Researcher: The surface covered on this DUF2283 domain-containing protein from Pseudomonadota is a set of strands and their adjoining loops, mixing hydrophobic and acidic side chains. The binder is an antibody Fv, numbered sequentially along its heavy chain (HC) and light chain (LC).

Target: MKTTYYPEDDILEIHLNDKPVAREVSYGWNLNVSYAADGGIREIVILEARESGLYPIATATERQAA

Starting design: VH: QVQLQESGPGLVKPSETLSLTCAVSGHSSSNTKLLGWIRQPPGRGLEWIGSILRGRSSYTNPSLKSRATISVDTSKNQFSLKLNSVTAADTAVYYCARLSLGKKSLAYWGQGTLVTVSS VL: DIQLTQSPSFLSASVGDRVTIICRASQGKNIPLAWYQQKPGKAPKLLIYADTNLQSGVPSRFSGSGSGTEFTLTISSLQPEDFATYYCQQHLLLVTTFGQGTKVEIK

Computed backbone of the complex, before any changes:
């Protein structure tokens, strides 16, 4: 999985694999998901990523109780 | 000042491939790559053909998707349309256009080029 | 996908008339809607973006309203240069849909 941010256009791309694209689905003005033939997600594209608070991505791992 | 200019043959024979190029010029034109092709048959409405983002993610109108291919050559700052197996129904003015991300709309249009499909 | 239906398809009006054009969307999502004017032999020109915002250089007699599935373009006092065809349009990230157009003709 590779995440690329394009600051000039405020675009975030999340690339999961290089399988051929079988289907493109735009879920809104700023969100597109491409799917492979097996139904798995291939790539996610987000416009206005920083403006919408979706970039930068913060990650956390839930800590197991000691 | 973003400028778009369509070019290609004005006459195409039936069953052949319609091939058009859109030259994109002006400041920062190569970095904003949400581009589209739109056509308008004479006396008819606007029909979206397809769009491409950054030369990678593309989608074409389902009514045309078996025949339409859209591509970008970033080294030449060119945006292309190929439409296979044309008929007289493909006679139209063809426009290239670019999305303004801030306005969420097609703010920049080429002047359009008429393509006639005739023997 | 999105379908946009404009009404009316044709409209006859006189200079000075108030003109209203309706665009109905098949989906109630929060999808921005734009309006374009097109004169014969010319490319479409953006009038209204993101439902209600007036494009720079467009006269204030043009206004957009509505949300959800119904949107309206209003020309408060029709001028001779406003006789044209008007299109609504919605843009998902990779998908664009236009209404069928409304031709405004001189009465």
């Amino acid at each position: 999985m590779k995440t690329t941010y394009y600051p000039e256009d405020d675009i975030l791309e999340i690339h999961l694999n290089d399988k051929p694209v079988a289907r493109e689905v735009s879920y809104g003005w700023n969100l597109n998901v491409s799917y492979a033939a097996d139904g798995g997600i291939r790539e996610i594209v987000i416009l206005e990523a920083r403006e919408s608070g979706l970039y930068p991505i913060a990650t956390a791992t839930e800590r197991q109780a000691a | 000042q973003v400028q778009l200019q369509e070019s290609g043959p004005g006459l195409v024979k039936p069953s052949e491939t319609l091939s058009l190029t859109c030259a994109v010029s002006g400041h920062s034109s190569s970095n904003t790559k949400l581009l589209g092709w739109i056509r308008q048959p004479p006396g008819r409405g606007l029909e979206w053909i397809g769009s491409i983002l950054r030369g990678r993610s593309s989608y074409t109108n389902p009514s045309l998707k078996s025949r339409a291919t859209i591509s970008v050559d970033t080294s030449k700052n060119q945006f292309s349309l190929k439409l296979n197996s044309v008929t007289a129904a493909d006679t139209a003015v063809y426009y290239c256009a670019r999305l303004s991300l801030g306005k969420k709309s097609l703010a920049y249009w080429g002047q359009g080029t008429l393509v006639t499909v005739s023997s | 996908d999105i379908q946009l239906t404009q009404s009316p398809s044709f409209l006859s009006a006189s200079v000075g008339d108030r003109v209203t054009i309706i665009c109905r969307a098949s989906q109630g999502k929060n999808i921005p809607l734009a309006w374009y004017q097109q004169k014969p032999g010319k490319a479409p020109k953006l009038l209204i973006y993101a439902d209600t915002n007036l494009q720079s250089g467009v006269p204030s007699r043009f206004s957009g309203s509505g949300s959800g599935t119904e949107f309206t373009l209003t020309i408060s006092s029709l001028q001779p240069e406003d006789f044209a065809t008007y299109y609504c349009q919605q843009h998902l990230l990779l998908v664009t849909t236009f209404g069928q157009g409304t031709k405004v003709e001189i009465k």

Modeller: All structures and binding effects here are predictions from computed interfaces, not measurements.

Researcher: With the start as the reference, does the first trial show any binding benefit from isoleucine in place of HC Leu101 and phenylalanine in place of LC Leu93?

Modeller: Yes, a predicted benefit. In CDR-H3, Ile101 keeps leucine's contacts with target Asp9 and Trp29 and adds Ile11, Leu47 and Glu48, perhaps fitting this partly hydrophobic patch better. In CDR-L3, Phe93 retains the backbone hydrogen bond to target Trp29 but loses Gly28 and Leu31. Both mutations enter the reference.

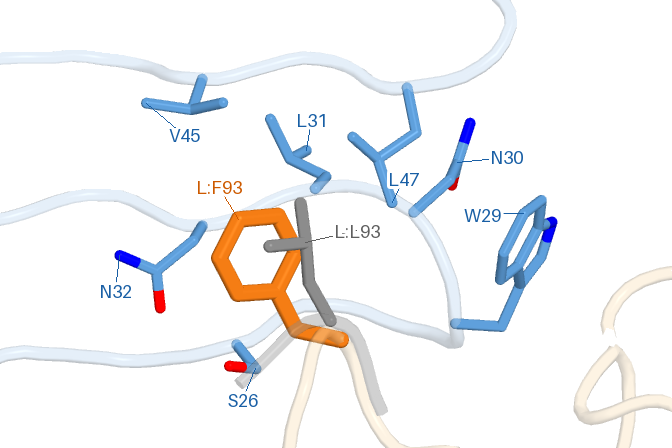
Phenylalanine in place of LC Leu93 near target Trp29, Val45 and Leu47, with the old side chain gray, the new orange and the target blue. Here and below, any dashes link polar atoms that lie close in one sampled model; the description keeps to bonds found in a majority of the models.

Researcher: How would you categorise glutamate in place of HC Ser100 with leucine in place of LC Phe93?

Modeller: Affinity-neutral in the prediction, so the reference stays. Neither residue at HC 100 steadily touches the target. Leu93 regains target Gly28 and Leu31, and appears a workable alternative to phenylalanine.

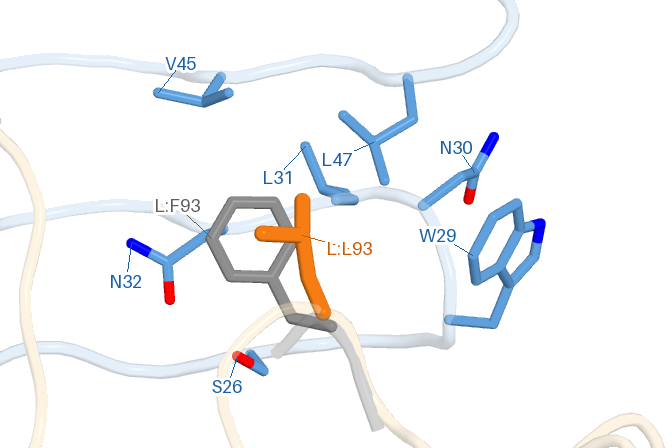
Leucine in place of LC Phe93, near target Trp29, Leu31 and Leu47.

Researcher: Any binding penalty from glutamine in place of HC Ile101 and lysine in place of LC Phe93?

Modeller: Yes, a large predicted penalty. No reliable binding arrangement emerges. Both original residues lie against target Leu47 and other nonpolar groups, where polar or charged replacements are probably costly to bury.

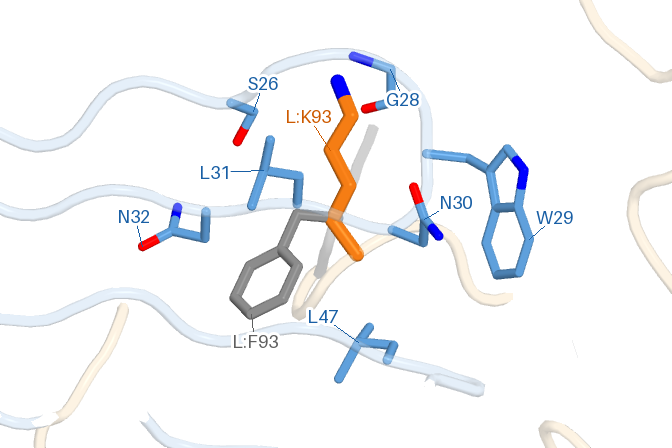
Lysine in place of LC Phe93, near target Trp29, Asn32 and Leu47.

Researcher: Is the variant with tyrosine in place of HC Lys104 and leucine in place of LC Phe93 predicted to bind more strongly?

Modeller: No, it appears to bind far more weakly, and its placement is uncertain. Leu93 is tolerated in the second trial, so suspicion falls on losing Lys104, which lies against target Trp29 and forms a salt bridge with Glu48.

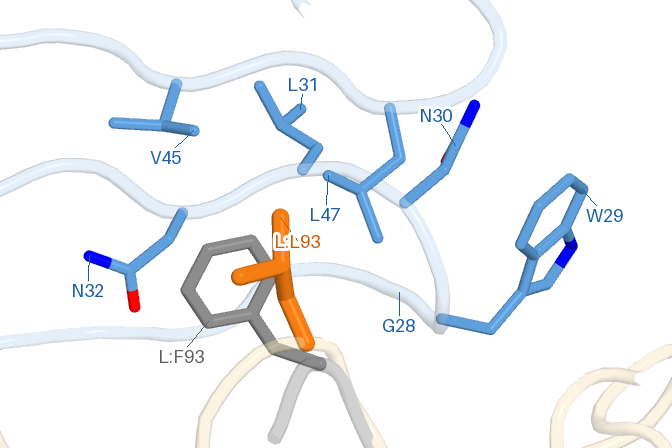
Leucine in place of LC Phe93, near target Gly28, Trp29 and Val45.

Researcher: Does the design lose affinity with leucine in place of LC Ile31 and glutamine in place of LC His91?

Modeller: No, it gains predicted affinity. In CDR-L1, Leu31 reaches target Gly28 and Trp29, where isoleucine has no steady contact. Gln91 rests against Trp29, which histidine only grazes. Enclosing that large ring more fully may explain the gain. Both mutations join the reference.

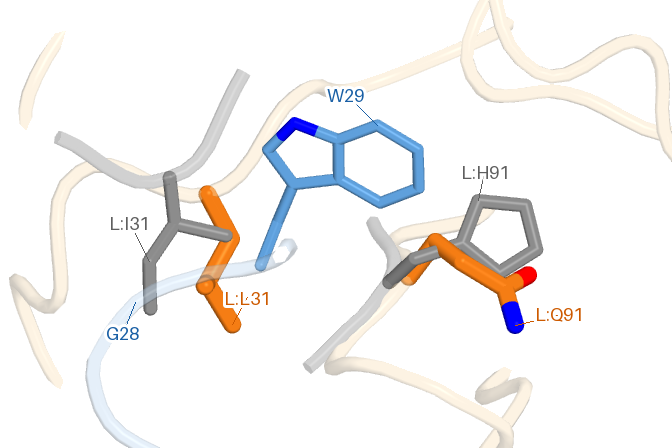
Leucine in place of LC Ile31 and glutamine in place of LC His91, beside target Gly28 and Trp29.

Researcher: Any binding benefit from serine in place of LC Pro32 and leucine in place of LC Phe93?

Modeller: None. The pair is a large predicted liability, with no dependable docking. Pro32 sits against target Trp29, and serine probably sacrifices both that nonpolar contact and proline's stiffening of the loop.

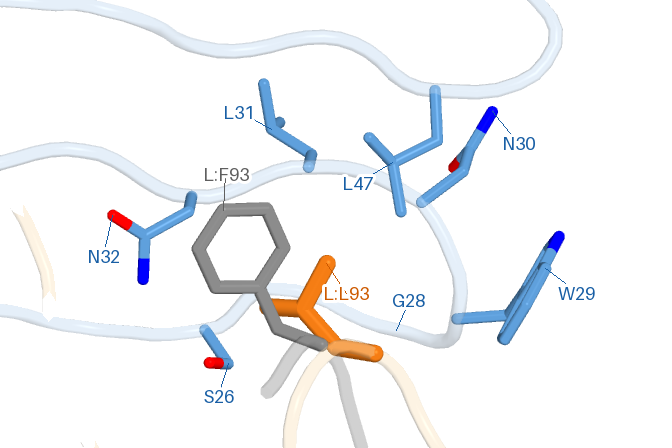
Leucine in place of LC Phe93, near target Ser26, Trp29 and Asn32.

Researcher: Categorise serine in place of HC Leu99 with tyrosine in place of LC Phe93.

Modeller: Strongly affinity-reducing, as modelled. Ser99 loses leucine's contact with target Trp29, and LC Gln91 also leaves that ring. Tyr93 keeps phenylalanine's contacts. Weaker packing around Trp29 is a plausible cause, though the added tyrosine hydroxyl could also matter.

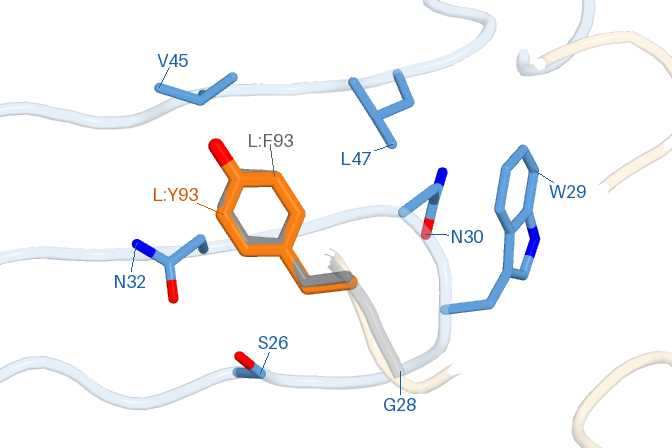
Tyrosine in place of LC Phe93, near target Trp29, Val45 and Leu47.

Researcher: Any penalty from threonine in place of HC Arg54 and isoleucine in place of LC Leu92?

Modeller: Yes, a predicted penalty. In CDR-H2, Arg54 packs against and hydrogen-bonds to target Tyr6 and pairs with Glu13. Threonine, probably too short, holds neither. Ile92 only brushes target Ser26 and Gly28, where leucine sits firmly.

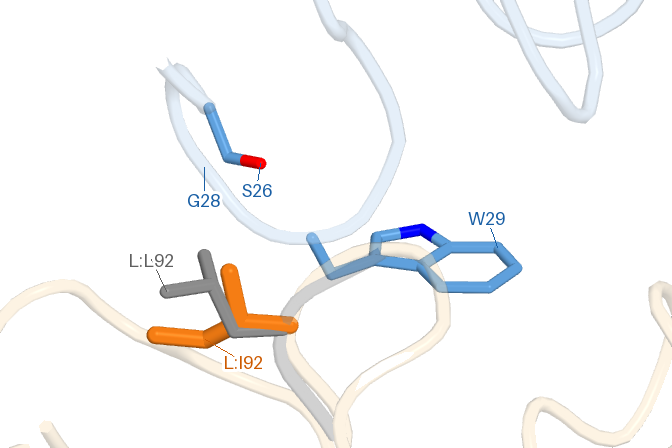
Isoleucine in place of LC Leu92, near target Ser26, Gly28 and Trp29.

Researcher: Is binding predicted to be stronger with leucine in place of HC Arg54 and tyrosine in place of HC Ser57?

Modeller: Yes, it appears stronger. Leu54 gives up arginine's polar bonds but packs against target Tyr6 and Ile11. Tyr57, where serine has no steady contact, hydrogen-bonds to target Glu13 and Glu43 and touches Val45. A ring bearing a hydroxyl seems suited to this mixed acidic and nonpolar surface. The reference takes both mutations.

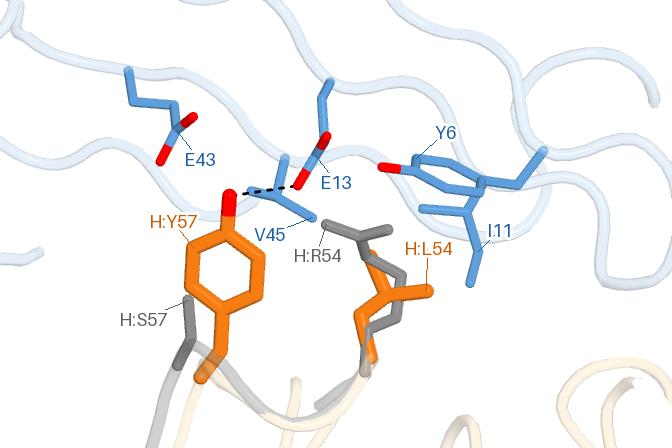
Leucine in place of HC Arg54 and tyrosine in place of HC Ser57, near target Tyr6, Ile11, Glu13, Glu43 and Val45.

Researcher: Is affinity lost with tyrosine in place of HC Ile101 and leucine in place of HC Lys104?

Modeller: Yes, the predicted loss is large. Tyr101 touches target Asp9 and Glu48 but abandons Ile11, Trp29 and Leu47, suggesting that its ring fits poorly. Leu104 still meets Trp29 but cannot form the salt bridge to Glu48.

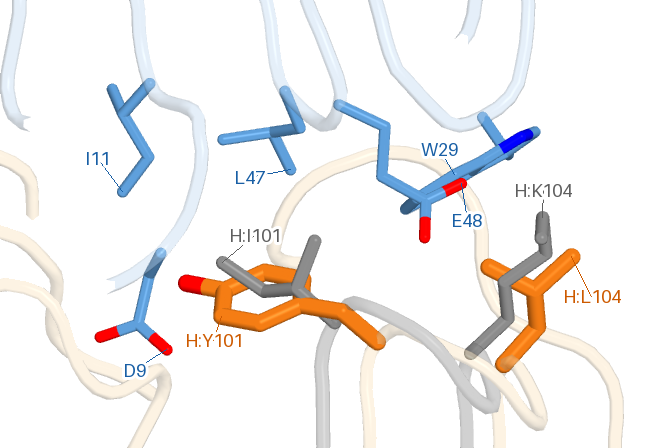
Tyrosine in place of HC Ile101 and leucine in place of HC Lys104, near target Asp9, Trp29 and Glu48.

Researcher: Any benefit from phenylalanine in place of HC Leu54 and isoleucine in place of LC Gln91?

Modeller: None. They are a predicted liability. Phe54 keeps target Tyr6 and Ile11 and adds Glu13, but neighbouring HC Leu53 loses target Leu47. Ile91 scarcely reaches target Trp29, so looser packing in either place could be responsible.

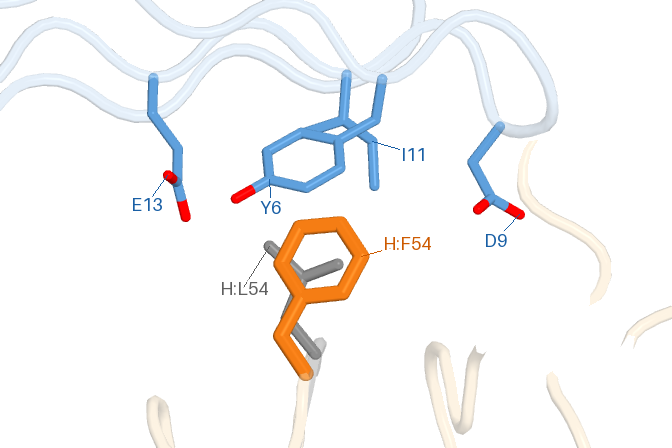
Phenylalanine in place of HC Leu54, near target Tyr6, Ile11 and Glu13.

Researcher: Which category fits valine in place of HC Ser30 with phenylalanine in place of HC Leu99?

Modeller: Affinity-neutral by prediction, leaving the reference unchanged. In CDR-H1, Val30 loses serine's contact with target Glu8. Phe99 reaches target Trp29, which Leu99 no longer steadily touches, but HC Ile101 loses that ring. The gains and losses may cancel.

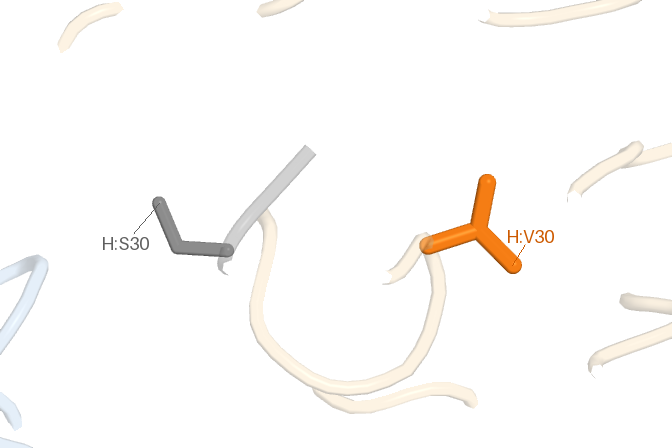
Valine in place of HC Ser30, with the old binder laid onto the new pose and no target residue close enough to draw.

Researcher: Any penalty from asparagine in place of HC Tyr57 and isoleucine in place of LC Phe93?

Modeller: None predicted, and no bonus either, so the reference stands. Asn57 loses tyrosine's packing but hydrogen-bonds to target Ser34 and Glu43. Ile93 gives up target Val45, keeps the backbone bond to Trp29 and adds one to Gly28, which may compensate.

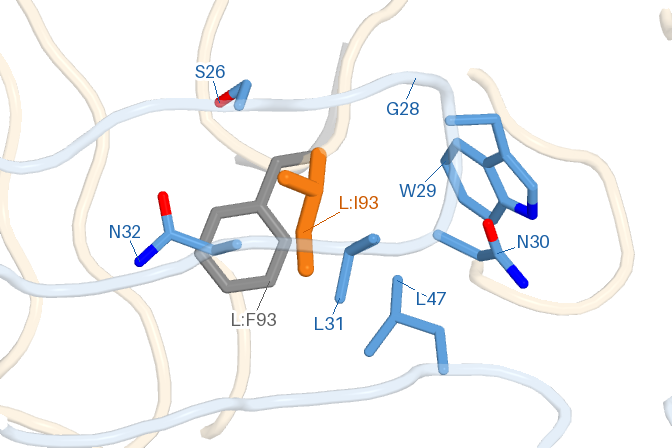
Isoleucine in place of LC Phe93, near target Gly28, Trp29 and Leu47.

Researcher: Is stronger binding predicted with valine in place of both HC Leu54 and HC Ile101?

Modeller: No, it appears weaker. Val54 loses target Tyr6 and Ile11, while Val101 keeps Trp29, Leu47 and Glu48 but also loses Ile11. Each side chain is one carbon smaller, apparently too short to span the gap.

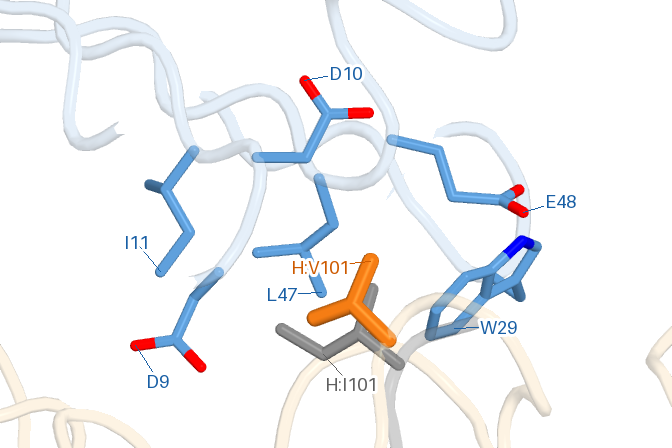
Valine in place of HC Ile101, near target Ile11, Trp29, Leu47 and Glu48.

Researcher: Does the design lose affinity with tryptophan in place of HC Tyr57 and lysine in place of HC Gly102?

Modeller: No, predicted affinity is preserved. Trp57 covers the same target residues as tyrosine, keeping the hydrogen bond to Glu43 but not Glu13. Lys102, like glycine, only skims target Glu48, so its charge forms no salt bridge. Neither is carried forward.

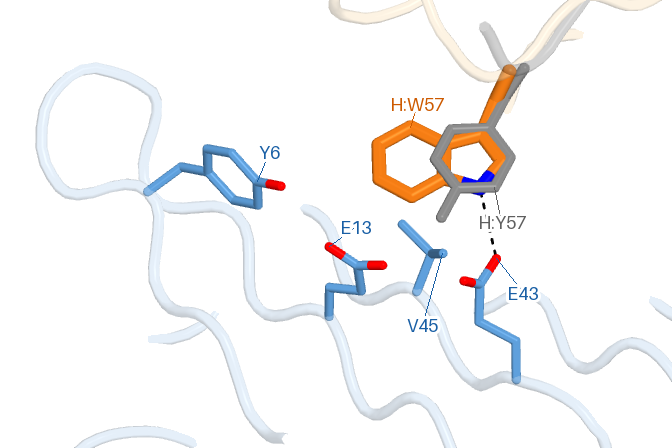
Tryptophan in place of HC Tyr57, near target Glu13, Glu43 and Val45.

Researcher: Which design is best overall?

Modeller: The reference from the ninth trial, carrying HC Leu54, Tyr57 and Ile101 with LC Leu31, Gln91 and Phe93. It is predicted to bind far better than the start, though confidence in its interface is moderate.

Final design: VH: QVQLQESGPGLVKPSETLSLTCAVSGHSSSNTKLLGWIRQPPGRGLEWIGSILLGRYSYTNPSLKSRATISVDTSKNQFSLKLNSVTAADTAVYYCARLSIGKKSLAYWGQGTLVTVSS VL: DIQLTQSPSFLSASVGDRVTIICRASQGKNLPLAWYQQKPGKAPKLLIYADTNLQSGVPSRFSGSGSGTEFTLTISSLQPEDFATYYCQQQLFLVTTFGQGTKVEIK

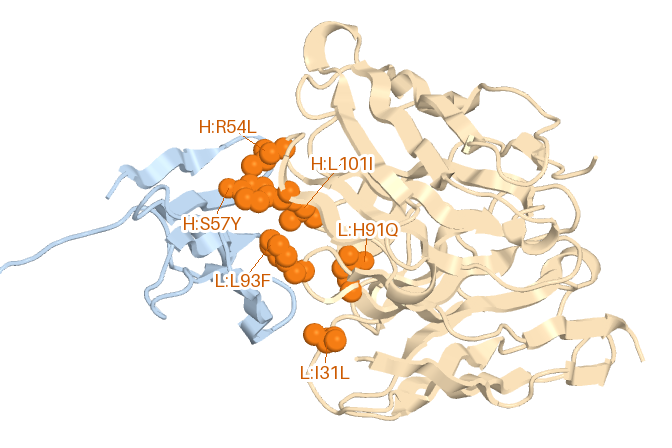
The whole final complex, target pale blue and binder pale orange, with side chains that differ from the start as orange spheres.

Researcher: What does this target want from a binder?

Modeller: Because the mutations come in pairs, individual preferences are inferences. The predictions favor surrounding target Trp29 with LC Leu31, Pro32 and Gln91 and HC Ile101 and Lys104, the lysine also pairing with Glu48. LC 93 bonds to the Trp29 backbone and suits a nonpolar residue, whether phenylalanine, leucine or isoleucine. Leucine suits both HC 54, against target Tyr6 and Ile11, and LC 92, against Ser26 and Gly28. HC 57 accepts tyrosine, tryptophan or asparagine, each donating a hydrogen bond to target Glu43.

They disfavor short side chains at HC 54, smaller, polar or aromatic replacements for HC Ile101, serine at HC 99 or LC 32, lysine at LC 93, and giving up the positive charge at HC 104.